User: Which surface of the target, an acetyltransferase, does this 78-residue minibinder cover?

Target: MIRQAQPEDQDALMKLWLPSTIAAHPFVPETYWHESAALVRDTYLPQAISWIYQGQDDIYGFISILNEQLIGALFVRQNYFGQNIGQALMQHAQAQYPALTLEVYQKNQRAYHFYRKQGFTVTERTYNEETQNVILTMQWLYDQYSEKNN

Starting binder: MSSQKRRLARFIIRQARSIIRQLAFLIRQLAEAERRGDERARRRILRRIRRQMRQLRRVMNQLYAVLLGDGDYYEQLR

Reply: Its first helix runs from a largely hydrophobic patch at target L39, T43 and Y44, across strand residues including Q69 and L70, to P98 and L141. Its second helix meets the target's N67 and E68 loop. The structures and outcomes here all come from computation, with no experiment behind them. Each mutant is compared with the reference, the best design so far.

User: Binder R7 contacts target Y32 and forms salt bridges with E35 and E130. What is your best estimate of how R7W affects binding?

Reply: It weakens binding, by this estimate. W7 gives up those partners and lies against target L39, which binder F11 no longer touches. The bulky ring may fit poorly here and crowd its neighbour.

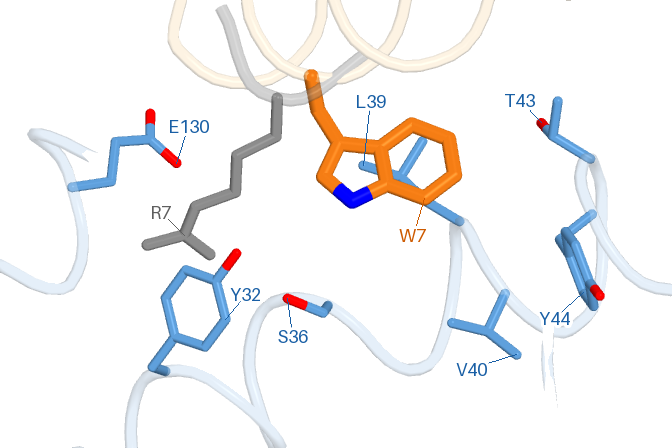
R7W, with the old side chain gray, the new one orange, and target residues including Y32, L39 and E130 blue. Each close-up shows one of several predicted models, with close polar atoms joined by dashes; only those that persist from model to model count as bonds in the text.

User: Binder R21 forms a salt bridge with target E124. Is R21W predicted to weaken or strengthen binding?

Reply: Strengthen, in the prediction. W21 packs against target Q69, A99, L100, T101, Q139 and L141, and hydrogen bonds to Q139. Covering this broad patch probably outweighs the lost charge pair. R21W joins the reference.

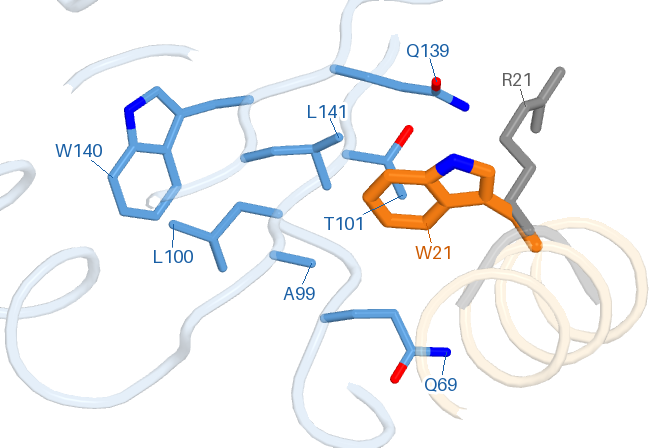
R21W with target Q69, A99, T101, Q139 and L141.

User: Binder R48, in the second helix, rests on target P98. What does R48L do to predicted affinity?

Reply: It lowers predicted affinity sharply. L48 still touches P98, but the binder shifts, and its R7, R10 and R14 each lose an interaction. The local contact does not explain that movement.

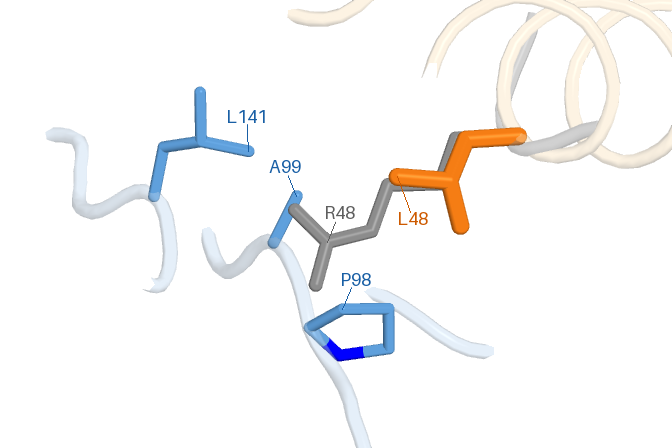
R48L near target P98, A99 and L141, with the old binder laid onto the new pose.

User: Binder R10 pairs with target E103, and binder Q15 hydrogen bonds to target N67. If R10N/Q15S were made, would modelled binding suffer?

Reply: Yes, it is expected to suffer. N10 has no stable partner, and S15 only grazes target L66 and N67. Binder R14 loses its bond to the target's I71 backbone, although binder R6 gains a salt bridge to E130. The shorter side chains probably lack reach, but their effects cannot be separated.

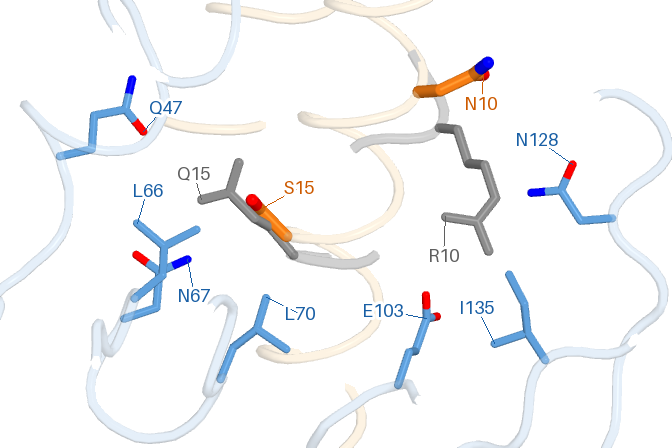
R10N/Q15S with target L66, N67 and E103.

User: Binder R48 touches target P98, while binder Q52 hydrogen bonds to target Q69 and the N67 backbone. Would you estimate that R48W/Q52Y strengthens, weakens or preserves binding?

Reply: It weakens it greatly, by this estimate. W48 meets target E68, Y97 and P98, and Y52 bonds to the E68 backbone. Despite other gains, binder R7, R10 and R14 lose interactions, suggesting that accommodating both rings disturbs the first helix.

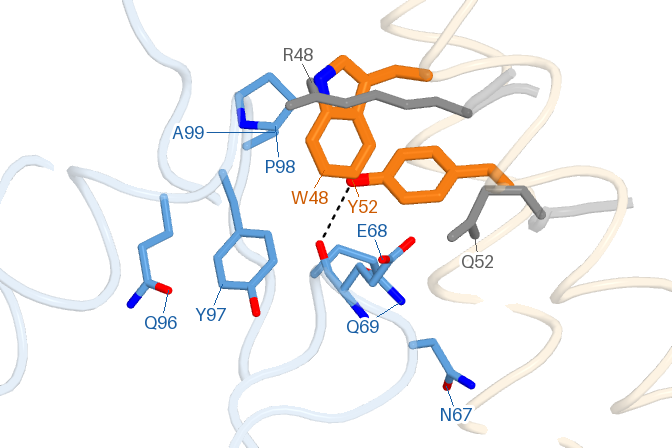
R48W/Q52Y with target N67, E68, Q69, Y97 and P98.

User: Binder F11 sits against target L39, T43, Y44 and L66, and binder Q55 brushes target N67. Does F11Q/Q55H weaken or strengthen computed binding?

Reply: It weakens computed binding severely. No reliable bound arrangement emerges, so the new contacts are unknown. Placing polar glutamine on a hydrophobic patch is a plausible cause, though Q55H may contribute.

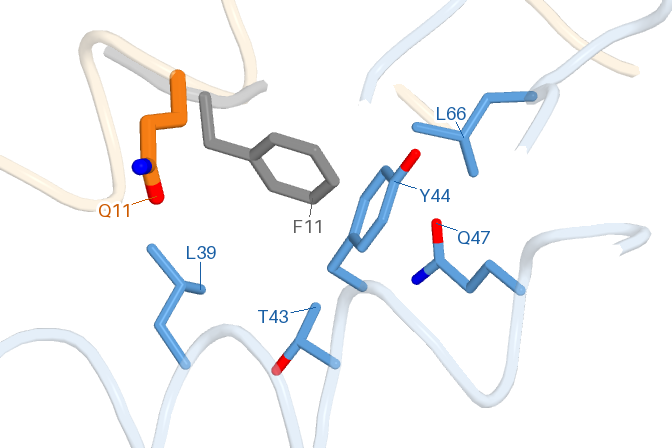
F11Q laid onto the earlier pose, near target L39, T43, Y44 and L66.

User: Binder R48 rests on target P98, and binder R58 skims target Q47 and N67. What does R48I/R58K do to expected affinity?

Reply: Nothing meaningful; predicted affinity holds steady, and the reference stays. I48 grazes target E68, while K58 makes no lasting contact. Arginine is thus not always required at 48, though the contacts do not explain why this pair fares better than leucine.

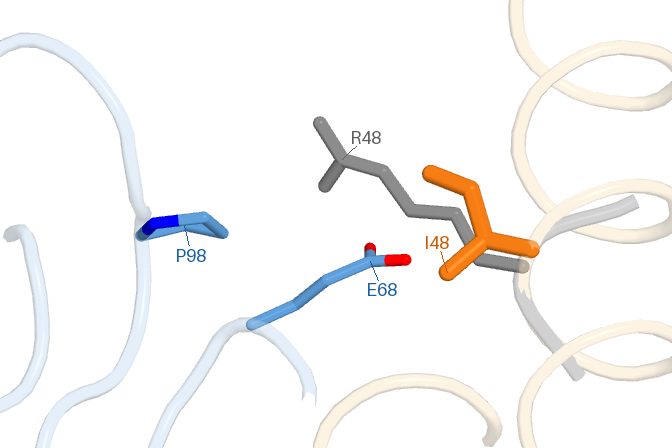
R48I with target E68 and P98.

User: Binder R44, in the second helix, has no regular target partner. Would R44F make predicted binding suffer?

Reply: No, it is expected to hold steady. F44 also stays clear of the target, presumably leaving the ring nothing to cover. It is not kept.

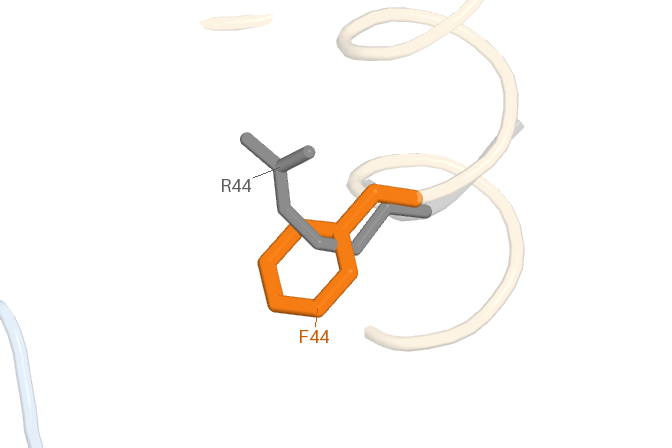
R44F, with no target residue close enough to draw.

User: Binder F11 covers the hydrophobic patch, and binder R17 pairs with target E124. What is your estimate for F11M/R17K?

Reply: Binding is preserved, by this estimate, and the reference is unchanged. M11 retains target L39, T43 and Y44, though not L66, and K17 keeps the salt bridge. Each replacement seems to supply enough of the original chemistry.

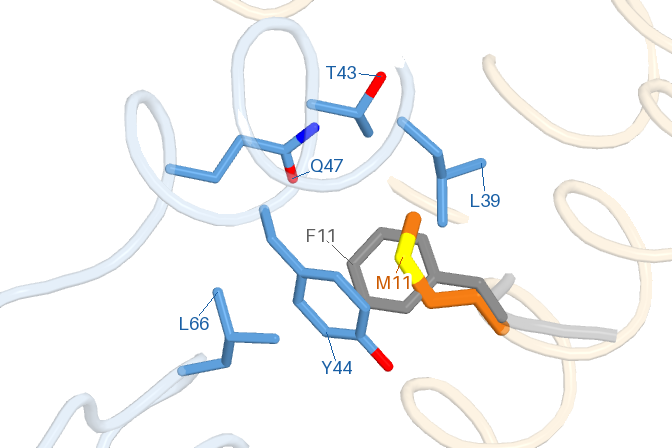
F11M with target L39, T43, Y44 and L66.

User: Binder Q22 lies against target Q69, and binder R17 still pairs with target E124. Does R17K/Q22A weaken or strengthen modelled binding?

Reply: It strengthens modelled binding, and both mutations enter the reference. K17 and A22 keep the same partners, so the contacts offer no clear explanation. Alanine may stabilize the helix or ease crowding, but neither mutation is tested alone.

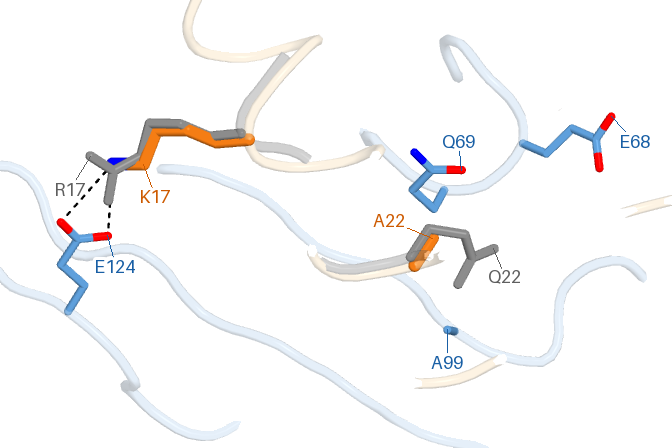
R17K/Q22A with target Q69, A99 and E124.

User: Binder L8 lightly touches target L39 and T43, while binder Q52 bonds to target N67 and Q69. What does L8Y/Q52I do to computed affinity?

Reply: It lowers computed affinity. Y8 settles against L39 and T43, but I52 makes only glancing contacts, and binder W21 loses touch with target Q69. Isoleucine's side chain cannot hydrogen bond, which may account for the pair's cost.

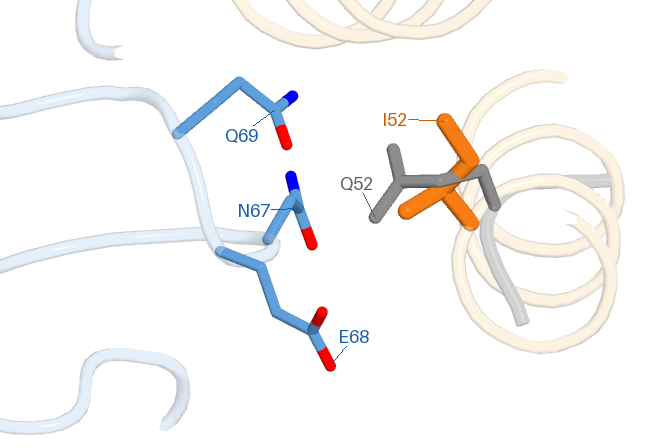
Q52I with target N67, E68 and Q69.

User: Binder Q62, in the second helix, just reaches target Q47. If Q62M were made, would predicted binding suffer?

Reply: No, the prediction holds steady, and the mutation is left out. M62 is just as loosely placed beside Q47, probably too peripheral to matter.

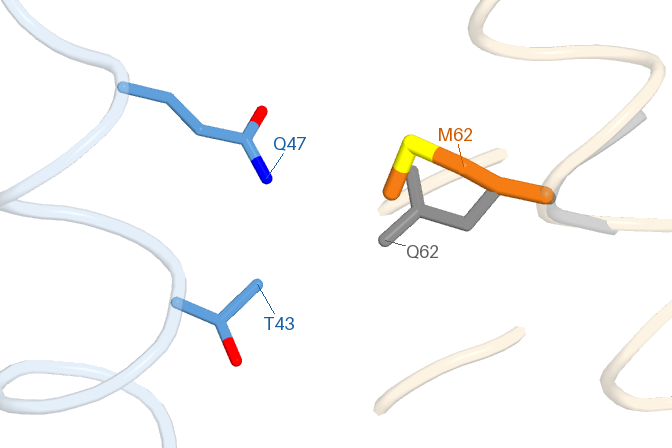
Q62M with target T43 and Q47.

User: Binder R7 now engages target Y32, E35, S36 and E130, and binder R51 pairs with target E68. Could you estimate the effect of R7M/R51Y?

Reply: It preserves binding, by this estimate, without replacing the reference. M7 lies along target Y32, E35 and S36, and Y51 against target N67 and E68. Packing may compensate for the lost salt bridges, with flexible methionine staying in the site that tryptophan leaves.

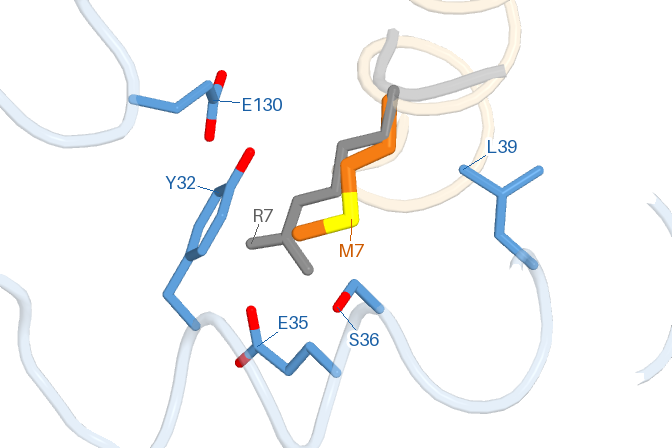
R7M with target Y32, E35, S36 and E130.

User: Does R51Y alone, removing that salt bridge to target E68, weaken or strengthen predicted binding?

Reply: Neither; predicted binding is steady, so R51 stays. Y51 again covers target N67 and E68. This suggests that R7M is also roughly neutral in the pair, with no large gain hiding a loss.

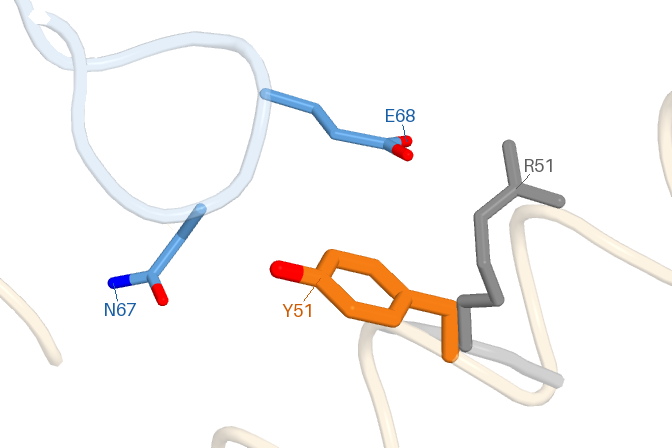
R51Y with target N67 and E68.

User: Binder R6 grazes target E130, and binder R48 now pairs with target E68 besides touching P98. What does R6H/R48Y do to modelled affinity?

Reply: It lowers modelled affinity steeply. H6 has no stable contact, and Y48 keeps P98 without the salt bridge. Binder S18 and W21 also lose interactions with target Q69. A poorly fitting ring at 48 may unsettle the centre of the interface, though R6H cannot be excluded.

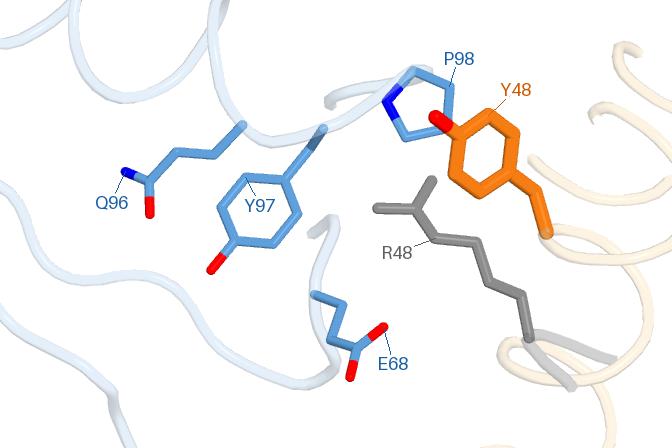
R48Y with target E68, Y97 and P98.

User: Binder Q29 brushes target Y145, and binder E32 has no consistent partner. Would Q29F/E32D make expected binding suffer?

Reply: No, it is predicted to hold steady. F29 leans on Y145 and D32 stays free, while binder F25 loses target P98. The packing gain and loss may cancel, and neither mutation is kept.

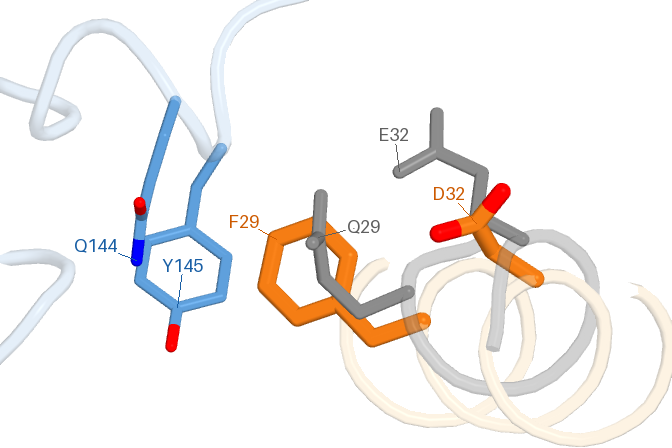
Q29F/E32D with target Q144 and Y145.

User: Which design comes out best overall?

Reply: The one carrying R17K/R21W/Q22A, predicted to bind far better than the start, with a confidently modelled interface.

Final binder: MSSQKRRLARFIIRQAKSIIWALAFLIRQLAEAERRGDERARRRILRRIRRQMRQLRRVMNQLYAVLLGDGDYYEQLR

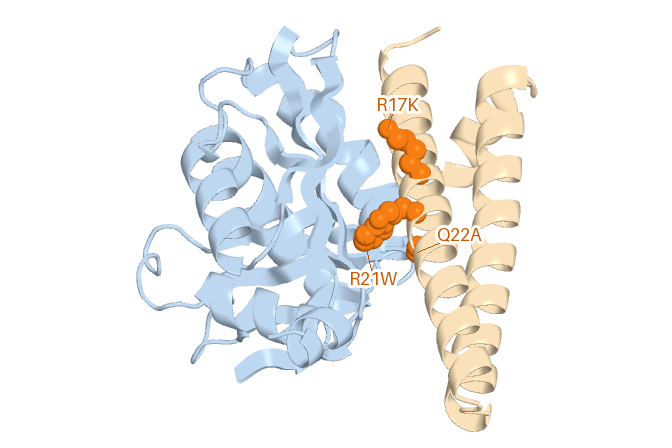
The final complex, with the target pale blue, the binder pale orange, and the R17K/R21W/Q22A side chains as orange spheres.

User: What does this target want from a binder?

Reply: The predictions favor hydrophobic anchors along the binder's first helix. Tryptophan at 21, against target A99, T101, Q139 and L141, is the one gain traced to a single mutation, and binder F25 packs nearby. Position 11 suits phenylalanine, and apparently methionine, against target L39, T43 and Y44.

Around these anchors, the favored design places positive side chains at 10 and 14 facing target E103, lysine at 17 facing target E124, and a small alanine at 22. Binder Q15, S18 and Q52 supply hydrogen bonds to target N67 and Q69. The charges at binder 7 and 51 appear replaceable by packing, and the peripheral changes at 29, 32, 44 and 62 bring no predicted benefit.

Arginine is the safest choice at 48: the isoleucine mutant holds steady, but those containing leucine, tryptophan or tyrosine fare far worse. The predictions also argue against tryptophan at 7 and, with the caution that paired mutations require, against making 11 polar, shortening 10 and 15, or replacing Q52.